# A minibinder for Vibrio acyl-CoA synthetase

A loop tyrosine was the most distinctive residue of this site on Vibrio acyl-CoA synthetase, which also took in strands bearing small polar and acidic side chains.

Target sequence: MKKVTVLATALLLSSTAFASTQLNNSATSITTEGFATQEQAMNAGYTLMDEINQMTSSELAKKLPITAYTVSYNSVEVKDIEMHIEAFSKKRGEVQYRAVVDVDYQYESRDS

Starting 66-residue minibinder: HHEERLEDRAMYERFVRLAREAYARLRRRAVARGEDTPATREQIYQAYLAKLRRIYLDYLRHLRAL

Predicted structure:
């Protein structure tokens, strides 16, 4: 029974290992809140970049848009990250700044 | 079955929206970087079409009709 169970388990694992896997490349932008100065926005942008760079794959999978039904949550990887500052205004005479963090990422999915 | 198909269609539509947003973002990024050349535009567009095709095929497979 133990020998048969081990063989059956190994065969199931092997079958799963041969499942069709697709590599997905995607991109998104994440913005900070608005700030009165460009320096404040830049510092917030650096903080956001650091947070993203420190995230585990599962955390990235919750944060970044995924366009696949079956995803390997331990496969999500940031490939490039870049920031720029954007000026914006919601009210005449009031200008604010925000950081825009562009994230290029990759993840594996299976055919459903 | 009805509720499952409605959820699958909504998910498909969400994926298409996300892919379109990613395409638009990559186009804007190329412009901001001074990389908005015909070759780059074509590359971004073809990647977008490939993503849409994969989303659609995955949707069909997910419906269990494939």
């Amino acid at each position: 029974m133990k020998k048969v169970t081990v063989l059956a388990t190994a065969l199931l694992l092997s079958s799963t290992a041969f499942a069709s896997t697709q590599l997905n490349n995607s991109a998104t932008s994440i913005t900070t809140e608005g700030f009165a100065t460009q320096e404040q926005a830049m510092n917030a942008g650096y903080t956001l970049m650091d947070e993203i760079n420190q995230m585990t794959s599962s955390e990235l999978a919750k944060k970044l848009p995924i366009t696949a039904y079956t995803v390997s949550y331990n496969s999500v990887e940031v490939k490039d990250i870049e920031m720029h500052i954007e000026a914006f205004s919601k009210k005449r005479g009031e200008v604010q700044y925000r950081a825009v963090v562009d994230v290029d990422y990759q993840y594996e999915s299976r055919d459903s | 079955h009805h509720e499952e198909r409605l959820e699958d269609r909504a998910m498909y539509e969400r994926f298409v929206r996300l892919a379109r947003e990613a395409y638009a973002r990559l186009r804007r990024r190329a412009v901001a970087r001074g990389e908005d050349t015909p070759a780059t535009r074509e590359q971004i567009y073809q990647a977008y079409l490939a993503k849409l095709r994969r989303i659609y095929l995955d949707y069909l497979r997910h419906l269990r009709a494939l």

All structures and changes in binding described here were computed rather than measured. Each design was compared with its parent, the best design up to that point. Residues belong to the binder unless assigned to the target.

1. R33L replaced an arginine in helix 1 whose partners were unknown, because the starting design could not be placed reliably on the target. The R33L variant was predicted to lose affinity and was dropped. Its placement was also uncertain, so no contact could explain the difference.

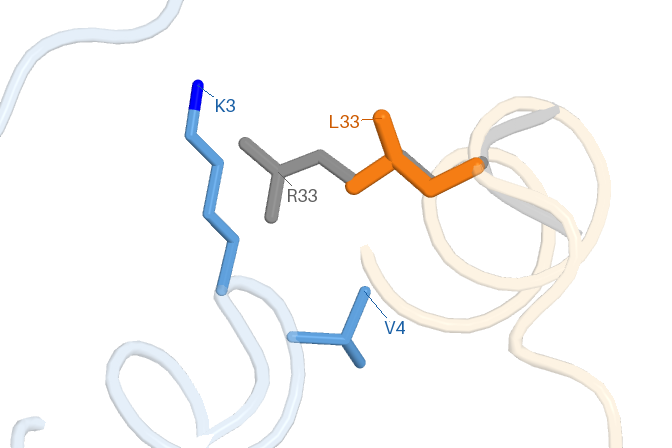
R33L in superposition near target K3 and V4, with the old side chain gray, the new one orange and target residues blue. In every panel, a dashed line is a polar contact in that particular model; the text follows the consensus of the predictions, so the two can differ.

2. A22E put a glutamate into helix 1 in place of an alanine that likewise had no assignable contacts. Where A22E was made, predicted affinity climbed steeply, and this design became the parent. The binder now had a defined pose, with E22 lying against target S26 and A27 and hydrogen-bonding to the latter's backbone. The longer side chain probably helped locate the helix on this strand.

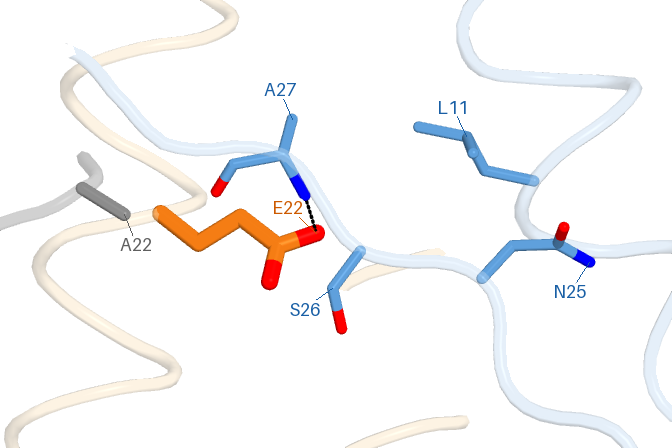
A22E with target N25, S26 and A27.

3. R33A removed the arginine that, in the new parent, formed a salt bridge with target E82. Against that parent, the computed outcome was a large loss. The variant had no dependable pose and was discarded, the result suggesting that the charge pair anchored this end of helix 1.

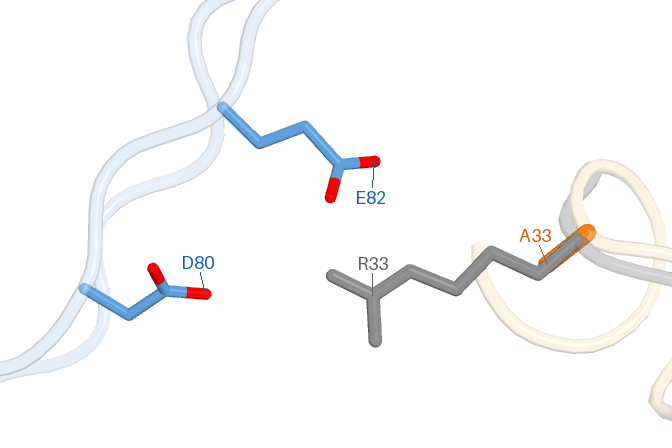
R33A with target D80 and E82.

4. R33I/K51L replaced the same arginine along with a helix 2 lysine that hydrogen-bonded to target S26 and the backbone of target N25. For modelled binding, the pair was very harmful and was not kept. The binder could no longer be placed with confidence. Neither aliphatic side chain could supply the original polar interactions, although the cost of K51L alone remained unknown.

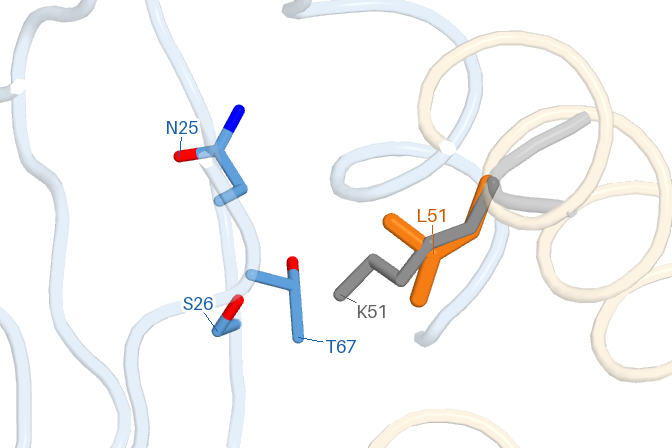
K51L with target N25, S26 and T67.

5. R61N shortened a helix 2 residue that only grazed target D111 and S112. Essentially no effect on affinity was predicted, and the parent stayed. N61 retained a faint contact with target S112, so this peripheral position seemed to contribute little in that parent.

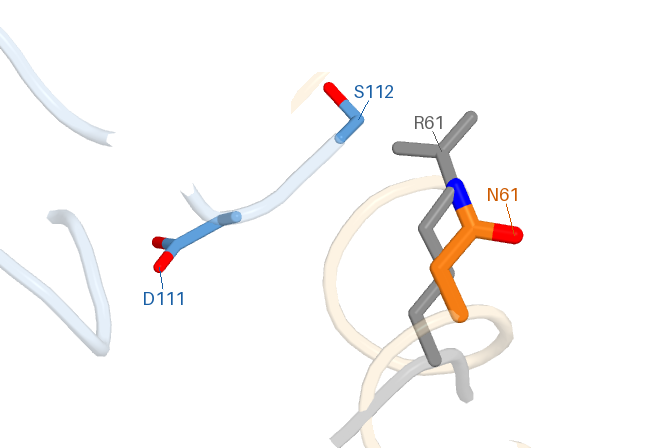
R61N with target D111 and S112.

6. F15Y/H62M altered two residues facing the tyrosine loop: F15 in helix 1 covered target T67, A68 and Y69, and H62 in helix 2 leaned on target Y69. The predicted effect on binding was negative, and neither replacement was retained. Both new residues preserved those contacts, and Y15 added a hydrogen bond to the target A68 backbone. However, D8 lost its backbone hydrogen bond to target Y69, and I55 came away from target T67. Those losses may have outweighed the new bond, but neither replacement could be singled out.

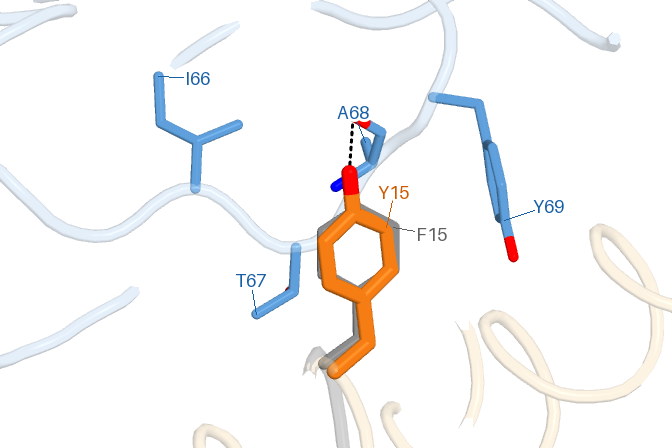
F15Y with target I66, T67, A68 and Y69.

7. I55Y/Y59L changed helix 2 where I55 rested on target T67 and Y59 on target Y69. This variant lost affinity in the prediction and was set aside. Y55 kept the contact with target T67 and added a hydrogen bond, whereas L59 scarcely reached target Y69. Weaker packing around that ring was a plausible cause, though the bulkier Y55 could also have contributed.

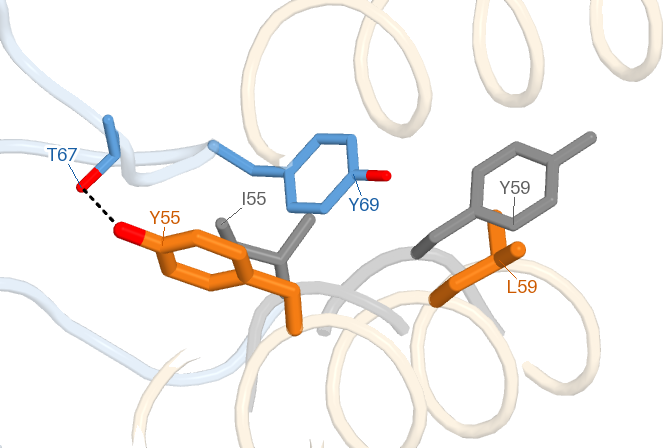
I55Y/Y59L with target T67 and Y69.

8. L18I moved the branch point of a helix 1 side chain that sat against target P65 and T67. With L18I in place, modelled affinity rose, and the replacement was carried forward. I18 kept both partners and F15 gained a contact with target I66, while E22 lost its hydrogen bond to the target A27 backbone. Isoleucine may have let the helix settle more snugly against the loop.

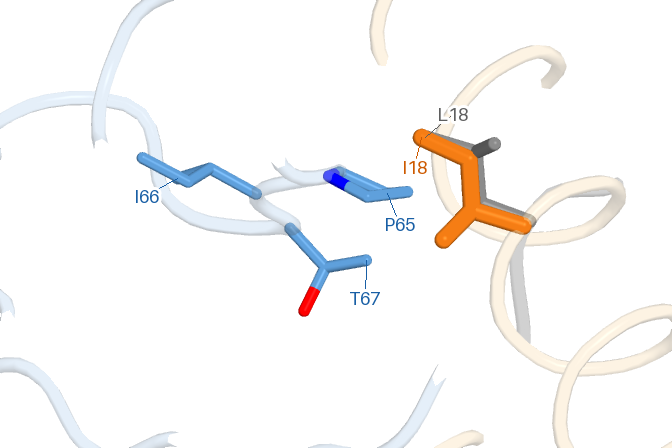
L18I with target P65, I66 and T67.

9. F15Q put a polar amide in place of the ring that now spanned target I66 through Y69. Relative to the parent, the predicted outcome was a heavy loss, so F15 stayed. Q15 reached only target T67 and A68, and R54 lost a hydrogen bond to target Q22. Glutamine apparently could not match the broad nonpolar face of phenylalanine.

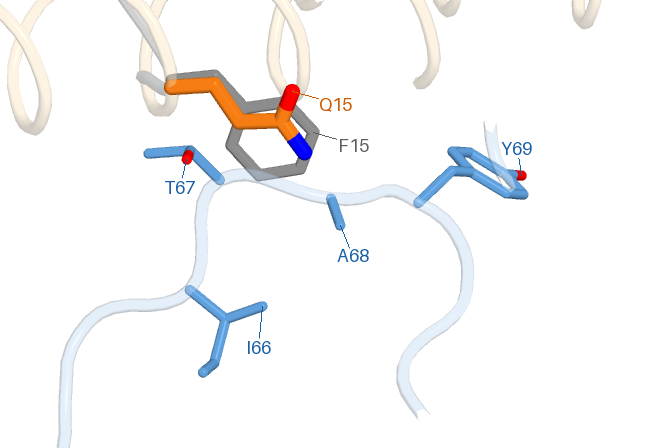
F15Q with target I66, T67, A68 and Y69.

10. E22Q neutralized the glutamate lying against target S26 and A27. For computed binding, it was severely harmful and was rejected. The glutamine exchanged that packing for hydrogen bonds to target Y105 and the target A27 backbone. Since alanine and glutamine both fared far worse than glutamate, the charge probably mattered, although the contacts did not show why.

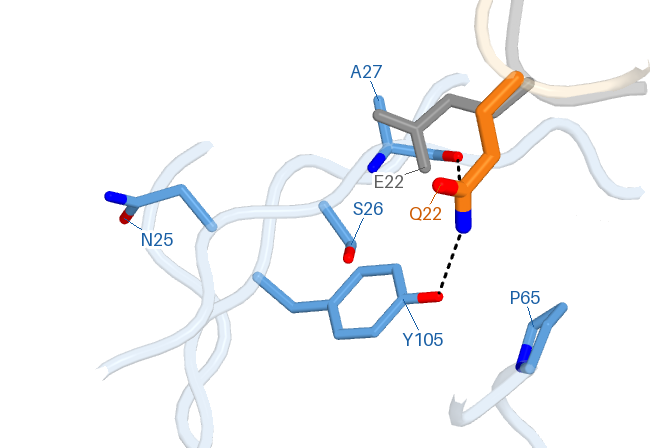
E22Q with target S26, A27 and Y105.

11. Y12W/H62Y enlarged two rings: Y12 in helix 1 only brushed target Y69, while H62 lay against target Y69 and S112. The expected effect on affinity was strongly detrimental, and the parent stood. W12 remained marginal, and Y62 made no consistent contact with the target. The lost packing at position 62 was a likely contributor, but the replacements were not tested separately.

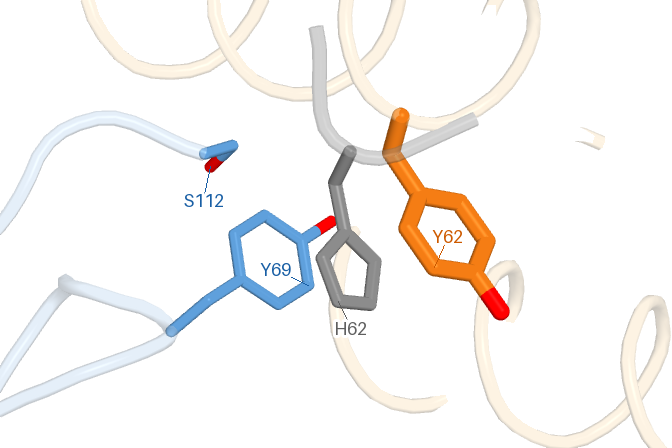
H62Y with target Y69 and S112.

12. I18M/R33L changed both the isoleucine on target P65 and T67 and the arginine paired with target E82. The modelled effect on binding was sharply negative, and the pair was dropped. No reliable pose emerged. Removing the salt bridge may have been enough, given R33A, so methionine at position 18 could not be judged.

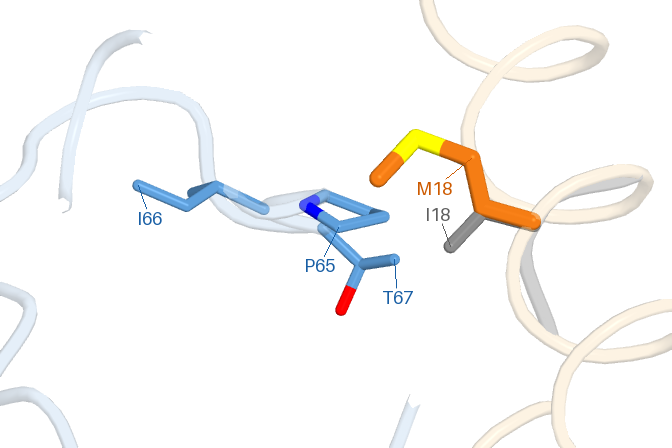
I18M with target P65, I66 and T67.

13. R29K conserved the charge of a helix 1 arginine that lay against target D102 and formed a salt bridge with target D104. The R29K variant was predicted to lose affinity, so arginine remained. K29 kept the bridge but lost the contact with target D102, and L26 parted from target A27. The flat guanidinium group seemed to provide packing as well as charge.

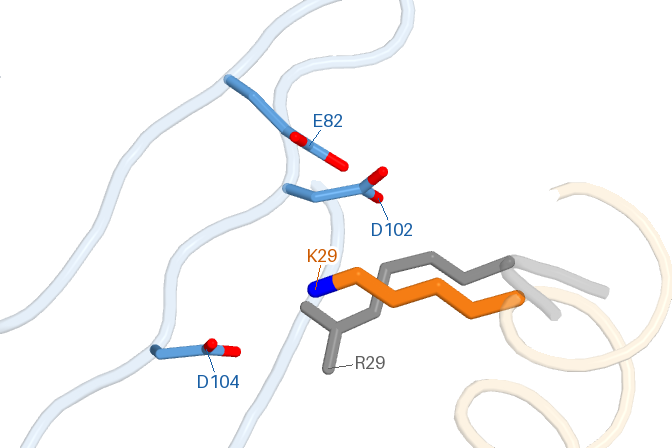
R29K with target E82, D102 and D104.

14. A32Y/H62R replaced a helix 1 alanine touching target H84 and the histidine on target Y69 and S112. Where both were made, computed affinity climbed, giving a new parent. Each new residue kept its predecessor's partners, and D8 gained packing against target Y69, although R54 lost a hydrogen bond to target N24. The larger side chains may have covered the same surfaces more fully, but the credit could not be divided.

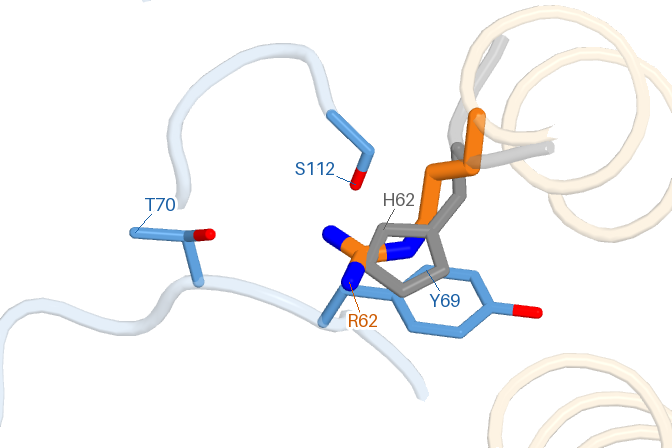
H62R with target Y69, T70 and S112.

15. Y12I removed the ring that made only glancing contact with target Y69. Compared with the parent, the predicted outcome was a loss, and Y12 was kept. I12 was just as peripheral. Elsewhere, R29 gained a salt bridge to target D102 and R54 gained hydrogen bonds to target N24 and the target L23 backbone, while R61 lost its packing against target S112. These mixed shifts did not explain the result.

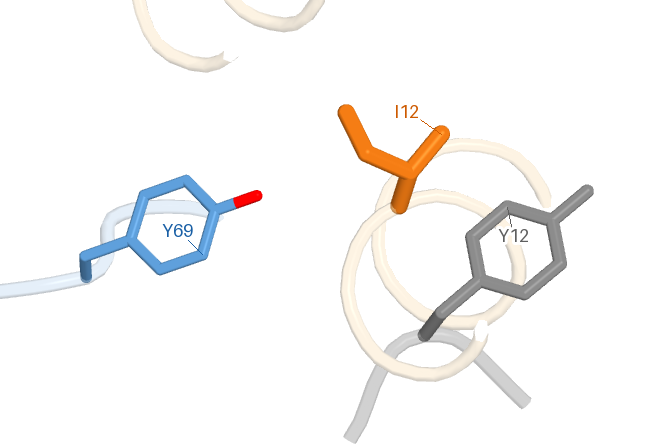
Y12I with target Y69.

16. D8L/R25H changed two helix 1 residues: D8 touched target Y69 and made a backbone hydrogen bond with it, and R25 lay on target T28 and S29. For predicted binding, the pair was beneficial and was adopted. L8 kept only the packing, while H25 extended its contacts to target A27 and D102 and hydrogen-bonded to the target T28 backbone. R54 shifted its hydrogen bonding from target Q22 to target T67, R62 gained a bond to target T70, and F15 left target I66. A closer fit to both strand and loop may account for the gain, with neither replacement isolated.

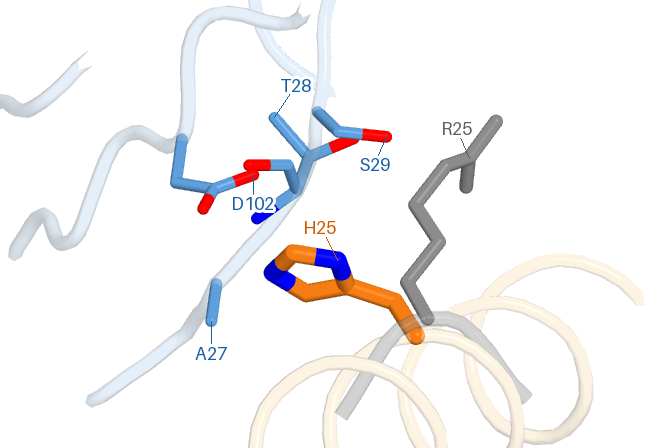
R25H with target A27, T28, S29 and D102.

The best design overall carried D8L/L18I/A22E/R25H/A32Y/H62R. It had a confidently modelled interface and was predicted to bind far better than the start.

Final sequence: HHEERLELRAMYERFVRIAREEYAHLRRRAVYRGEDTPATREQIYQAYLAKLRRIYLDYLRRLRAL

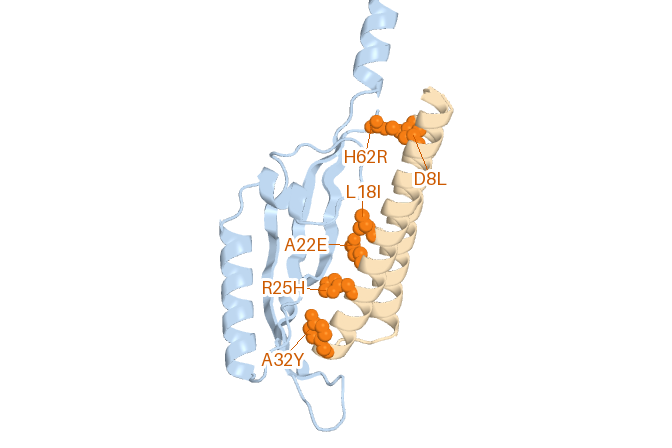
The final complex, with the target pale blue, the binder pale orange and side chains that differ from the start as orange spheres.

The predictions favored a binder that engaged both the target's tyrosine loop and its strands. On the loop, they preferred phenylalanine at 15 across target T67 to Y69 and isoleucine at 18 against target P65 and T67. L8, M11 and R62 helped surround target Y69, with R54 and I55 on target T67. Along the strands, they favored glutamate at 22 beside target S26 and A27, and arginines at 29 and 33 facing target D104 and E82, respectively. Rings at 25 and 32 also suited the strands, though, like L8 and R62, they were supported only as members of pairs.

The replacements to avoid, on these predictions, were glutamine at 15 or 22, lysine at 29, isoleucine at 12 and aliphatic residues at 33. Position 61 tolerated asparagine when tested, although R61 formed a salt bridge with target D111 in the final model. Extra hydrogen bonds alone were a poor guide, since several designs gained them and were still predicted to bind less well.